# Minibinder variants against a Thoeris anti-defense 2-like protein

The target is a Thoeris anti-defense 2-like domain-containing protein.

Target sequence: MNFEEVLPLLKQGKKALRSGWNGKGMFVVRQKGYPEGIKCNKQTAEAWNLNEGDLFKVHPYLQIKNADGTHAMWVPSIGDIFAEDWEIVE

Starting binder: NNNDEDERQDLIAQAEAEITTTENQITLRRQLRANSEDLKAHPGRWSGKAVRTFKAGMELARFAFAGTEPETIAKLADFRARLAKARQ

Predicted structure:
Amino acid sequence: MNFEEVLPLLKQGKKALRSGWNGKGMFVVRQKGYPEGIKCNKQTAEAWNLNEGDLFKVHPYLQIKNADGTHAMWVPSIGDIFAEDWEIVE
Amino acid sequence: NNNDEDERQDLIAQAEAEITTTENQITLRRQLRANSEDLKAHPGRWSGKAVRTFKAGMELARFAFAGTEPETIAKLADFRARLAKARQ
Repeated sequence: MNFEEVLPLLKQGKKALRSGWNGKGMFVVRQKGYPEGIKCNKQTAEAWNLNEGDLFKVHPYLQIKNADGTHAMWVPSIGDIFAEDWEIVE
Repeated sequence: NNNDEDERQDLIAQAEAEITTTENQITLRRQLRANSEDLKAHPGRWSGKAVRTFKAGMELARFAFAGTEPETIAKLADFRARLAKARQ
């Protein structure tokens, strides 16, 4: 599956992976974020120079689950965009 | 205490990850722009499949990355300044 085929499925919230990835259980998924905002807690306020309770907006983003089970924000490389080994995780 | 320092280090690591992600967004936007210019100048180098795949990549940038490139660069500079100050 190429990126043209996988992108609409990512927009639906489906999990996707490349078959060439070496790690078991790896996938990427779209997170909706909080585009309308959510009240920030103390930790978020300190990290972003905000006051506790301030409205904290989060735009949609992509997230990867790494092979070690950690989750991180993910930005595709140009090579990921042109890859043809995309698959959907059910 | 140790819990406060652990929490502070977690927030610093989170801010550093945000900086890296923002840098990667800028890199991808620039590569997409270079490919857009190549497609306009040399359309014969591109198969129909490659053009459709590239357009999907451009759409990703619109839905997954907020703001324009100048706004993103300004945001990156702000994150770096805040991180440097927090480390003082």

All structures and binding effects here come from computation rather than experiment.

## Round 1: G57Q/R82Y

What does G57Q/R82Y do to the starting binder, our initial template?

Result: The pair underperforms badly in silico. In the template, Gly57 on helix 2 grazes target Phe3 and Ile81, while Arg82 on helix 3 skims target Trp48 and Asn49. The variant cannot be placed reliably on the target. Glutamine may crowd a tight spot, but either mutation could be responsible.

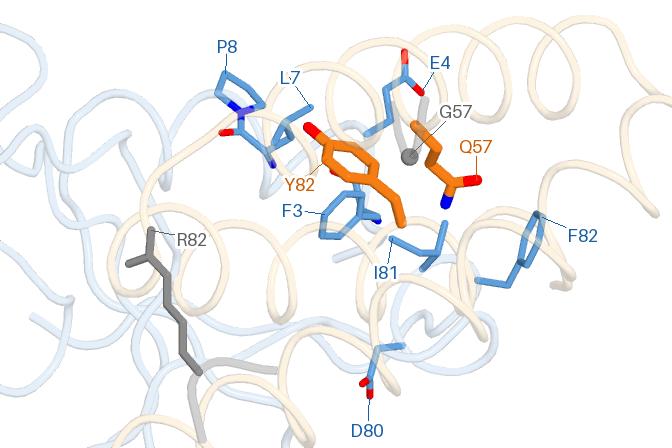
G57Q/R82Y overlaid on the template's pose, with old side chains gray, new ones orange and target residues, including Phe3 and Ile81, blue. In every panel, a dashed line is a polar contact in that particular model; a bond that most other predictions lack is treated as absent in the text.

## Round 2: G57Y

How does G57Y fare on its own?

Result: It ranks far worse, with no dependable pose. Glycine has no side chain, which probably lets helix 2 lie close to target Phe3 and Ile81, where an aromatic ring would lack room.

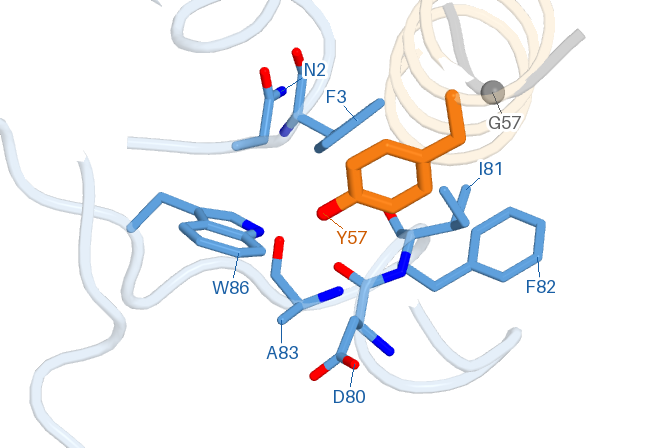
G57Y overlaid on the template's pose, near target Phe3, Ile81 and Phe82.

## Round 3: Q31I

What happens with Q31I on helix 1?

Result: The predicted effect is strongly negative. Binder Gln31 rests against target Ile78, so a hydrophobic replacement looks plausible, yet the modelled complex becomes uncertain. The contacts do not explain this, though branched isoleucine may fit less well than flexible glutamine.

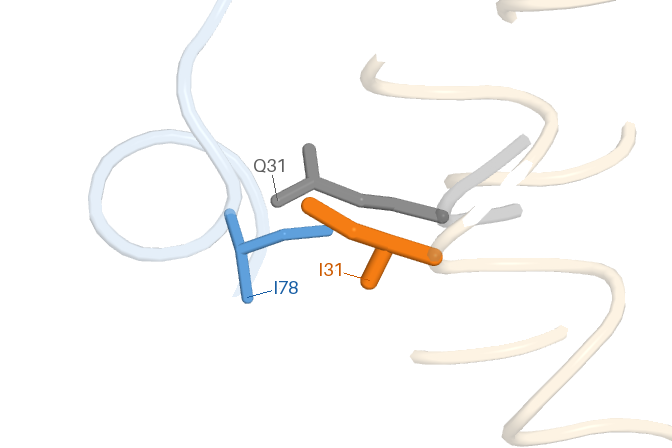
Q31I beside target Ile78.

## Round 4: R52N

Does R52N on helix 2 help or hurt?

Result: The variant ranks worse. Binder Arg52 lies against target Glu4 and forms a salt bridge with it. Asparagine is shorter and uncharged, and losing that pairing may be why no convincing pose emerges.

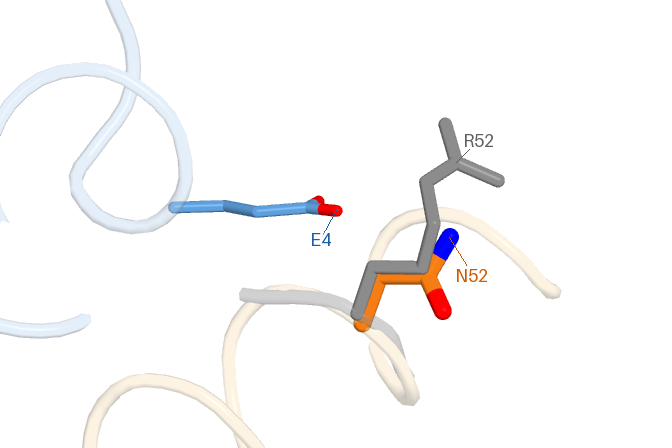
R52N beside target Glu4.

## Round 5: A50L

What comes of enlarging a helix 2 side chain with A50L?

Result: The predicted effect is neutral, so the starting binder remains the template. Binder Ala50 only brushes target Phe82, whereas leucine settles against the ring. That extra hydrophobic contact brings no evident benefit.

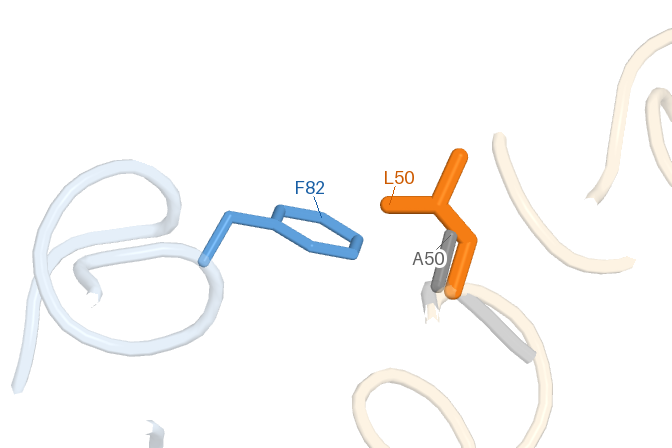
A50L beside target Phe82.

## Round 6: E18K/G57L

How does E18K/G57L compare with the template?

Result: It ranks far worse and has no reliable pose. Binder Glu18, which meets target Met73 from helix 1, has its charge reversed, while leucine adds bulk near target Phe3 and Ile81. The effects cannot be separated, although every variant so far that replaces Gly57 does poorly.

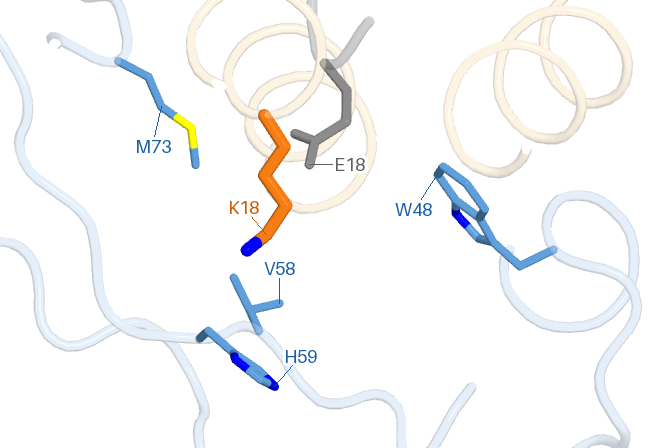
E18K with target Trp48, Val58, His59 and Met73.

## Round 7: F54L

What follows when F54L removes a ring from helix 2?

Result: The variant outperforms the template in silico and takes its place. Like the phenylalanine, binder Leu54 leans on target Phe82. Elsewhere, binder Thr53 gains contact with target Ile81, and binder Leu11 parts from target Ala47. A smaller hydrophobic side chain may let helix 2 seat more snugly.

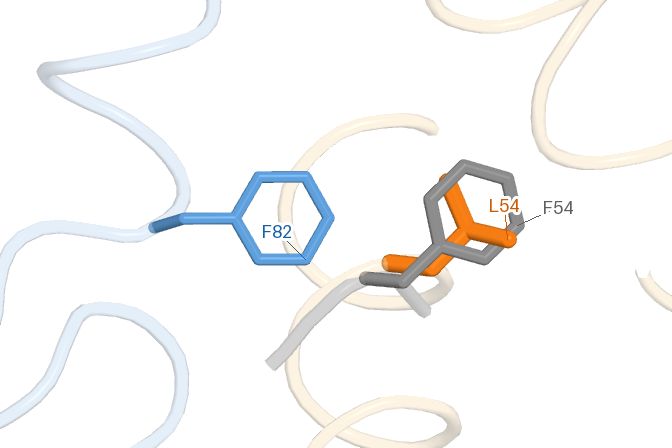
F54L beside target Phe82.

## Round 8: R82I

With Leu54 in place, what does R82I do?

Result: The ranking hardly moves, and the mutation is set aside. In this template, Arg82 has no lasting contact with the target. Isoleucine reaches target Trp48, a chemically reasonable partner, but the pairing apparently adds little.

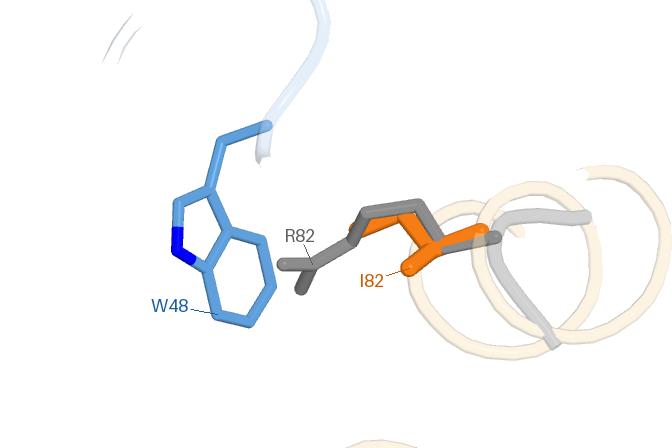
R82I near target Trp48, with the old binder overlaid on the new pose.

## Round 9: F63W

How does the design respond to F63W on helix 2?

Result: The predicted effect is positive, and Trp63 joins the template. Binder Phe63 sits against target Leu7, Lys11 and Arg30. Tryptophan keeps those partners and adds target Leu62, suggesting that its broader ring covers this patch more fully.

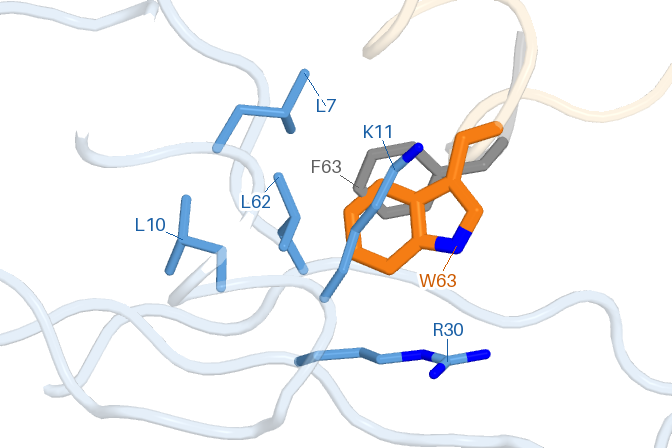
F63W among target Leu7, Leu10, Lys11, Arg30 and Leu62.

## Round 10: N24Q

Does N24Q on helix 1 make a difference?

Result: The variant ties with the template in silico, so Asn24 stays. Both side chains touch target Val75. Glutamine carries the same amide one carbon farther out and finds no new partner.

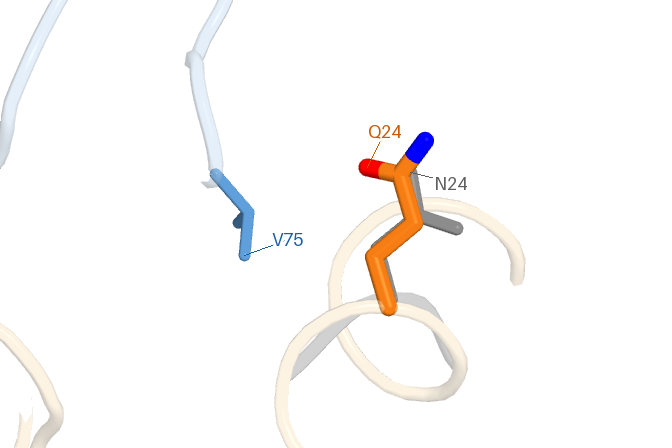
N24Q beside target Val75.

## Round 11: L28E

What is the effect of L28E on helix 1?

Result: It underperforms severely in silico. Binder Leu28 nestles against target Pro76 and Ile78, and with glutamate there the pose becomes unreliable. Burying a charge against these nonpolar residues is probably too costly.

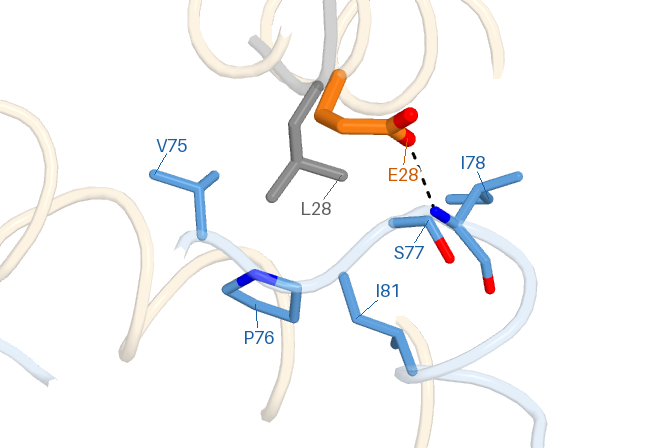
L28E near target Val75, Pro76, Ile78 and Ile81.

## Round 12: L60K

Where does L60K on helix 2 leave the design?

Result: It ranks far worse. Binder Leu60 occupies a hydrophobic patch formed by target Phe3, Leu7, Leu62 and Pro76. The lysine variant yields no trustworthy complex, likely because its charged tip would have to shed water in those oily surroundings.

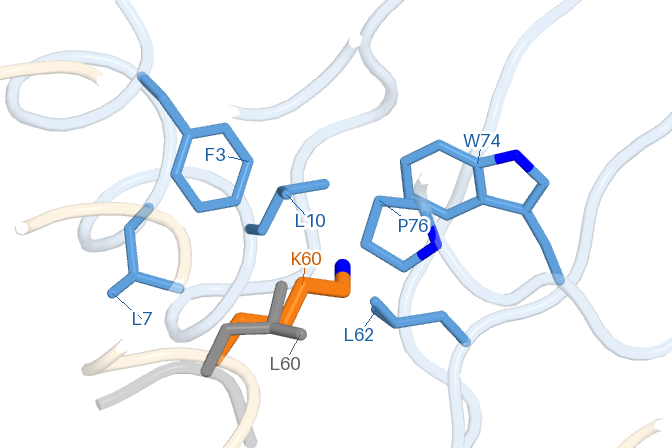
L60K overlaid on the template's pose, among target Phe3, Leu7, Leu62 and Pro76.

## Round 13: R82T

What does R82T change?

Result: The predicted effect is negligible, and the template keeps Arg82. That arginine now lies along target Ala47 and Trp48, whereas the shorter threonine only just reaches Ala47. As with isoleucine, the contacts made here seem to count for little.

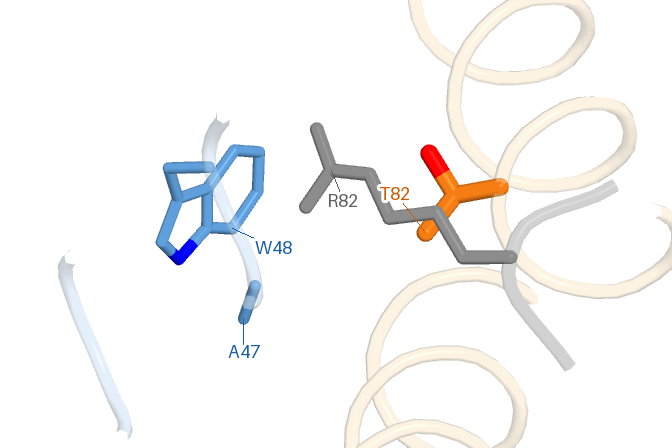
R82T near target Ala47 and Trp48.

## Round 14: K75R/D78F

How does K75R/D78F on helix 3 perform?

Result: The pair ranks better and is carried forward. Neither position holds a consistent target contact before or after in this comparison, and binder Arg82 loses touch with target Trp48. The contacts leave the gain unexplained, and neither mutation can be credited alone.

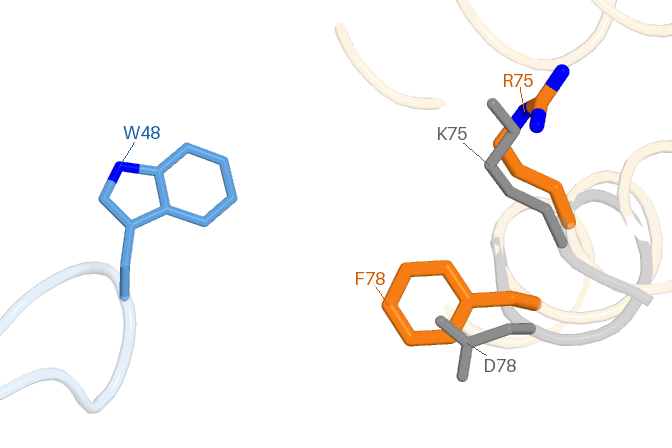
K75R/D78F with target Trp48.

## Round 15: A15L

What does A15L on helix 1 bring?

Result: It outperforms the template in silico and is kept. Binder Ala15 has no persistent partner, but leucine extends to target Ala47. Nearby, binder Glu7 gains a salt bridge to target Lys42, binder Leu11 meets target Glu46, and binder Gln14 forms a hydrogen bond to target Gln43. The added nonpolar contact may steady this whole stretch of helix.

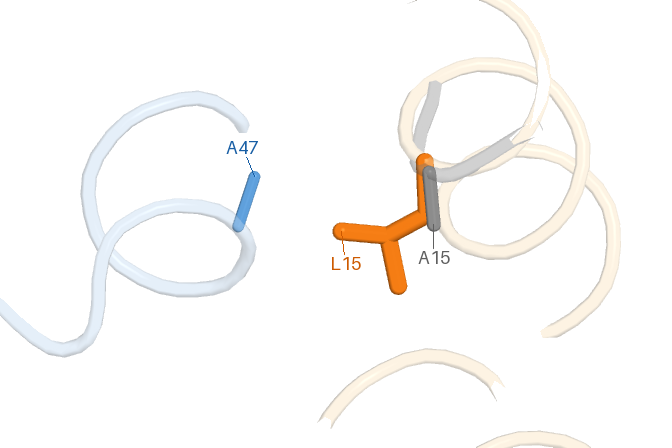
A15L near target Ala47, with the old binder overlaid on the new pose.

## Round 16: Q14M

With Leu15 in the template, how does Q14M fare?

Result: It ranks about the same and is not adopted. Binder Gln14 touches target Gln43 and Ala47, hydrogen bonding to the former. Methionine gives up that bond but keeps both neighbors and adds target Thr44, perhaps an even trade.

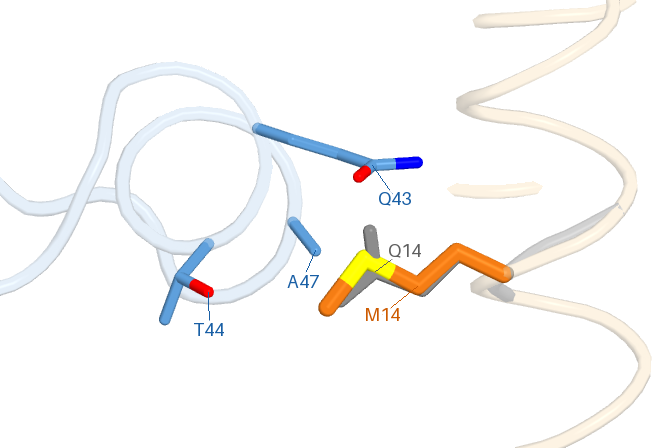
Q14M with target Gln43, Thr44 and Ala47.

## Round 17: Q14K

What if Q14K puts a charge there instead?

Result: The predicted effect is again neutral, and Gln14 stays. Like methionine, lysine lies across target Gln43, Thr44 and Ala47 without the hydrogen bond. This position appears to accept long, flexible side chains with quite different tips.

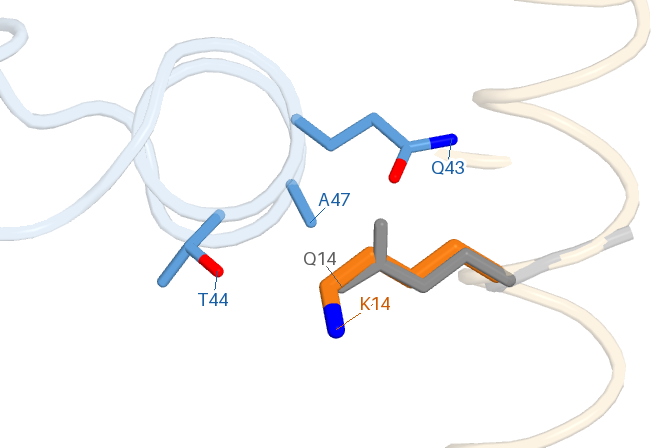
Q14K with target Gln43, Thr44 and Ala47.

## Round 18: A56I/E59L

What happens when A56I/E59L makes helix 2 more hydrophobic?

Result: The predicted effect is strongly negative, and the template stands. Binder Ile56 keeps alanine's contacts with target Phe3 and Glu4 and adds target Leu7. Binder Leu59, however, loses glutamate's contacts with target Leu7 and Lys11, including the salt bridge to Lys11. The backbone hydrogen bond between binder Trp63 and target His59 also disappears. Lost polar interactions or crowding by isoleucine could be responsible, as neither mutation is tested alone.

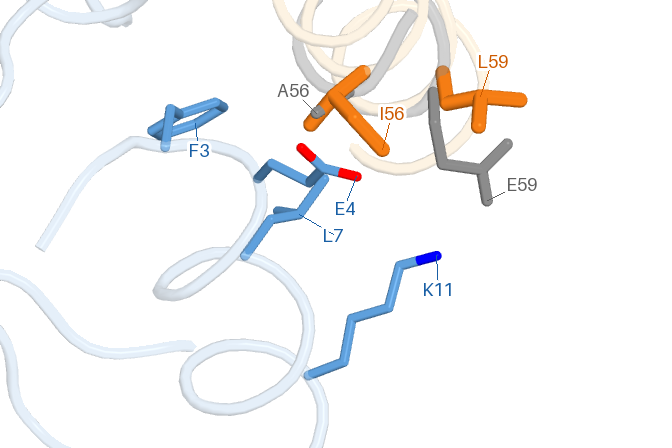
A56I/E59L with target Phe3, Glu4, Leu7 and Lys11.

## The best design and what the predictions favor

The design from round 15 comes out on top. It carries A15L/F54L/F63W/K75R/D78F and ranks far better than the start in silico.

Final binder: NNNDEDERQDLIAQLEAEITTTENQITLRRQLRANSEDLKAHPGRWSGKAVRTLKAGMELARWAFAGTEPETIARLAFFRARLAKARQ

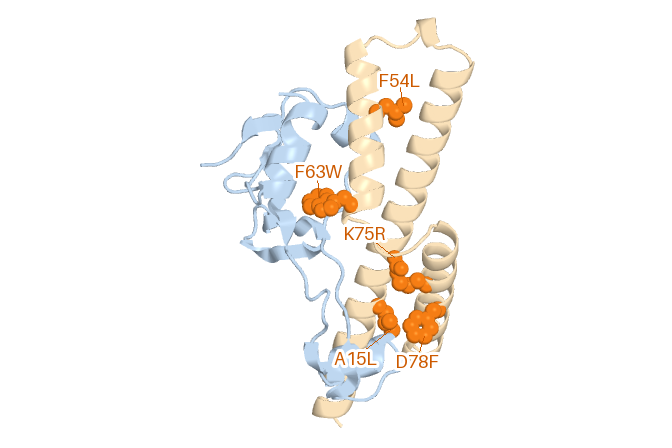
The whole final complex, with the target pale blue, the binder pale orange and side chains that differ from the start as orange spheres.

The predictions favor a closely fitted hydrophobic center. Binder Leu28 covers target Pro76 and Ile78, and binder Leu60 covers target Phe3, Leu7 and Pro76. The preferred size depends on the site: leucine beats phenylalanine at binder position 54 against target Phe82, tryptophan beats phenylalanine at 63 near target Leu62, and leucine beats alanine at 15 against target Ala47.

Around that center, the models favor complementary charges, notably binder Arg52 with target Glu4 and probably binder Glu59 with target Lys11. Binder Arg75 and Phe78 are favored as a pair. Both touch target Trp48 in the final model, although those contacts are not steady when the pair is introduced. Binder positions 14, 24, 50 and 82 tolerate the single mutations tried.

The predictions argue against a charge at binder position 28 or 60, against adding bulk at Gly57, and against swapping Gln31 for isoleucine. They reward extra hydrophobic surface only at certain sites, apparently where it fits and leaves the neighboring polar interactions intact.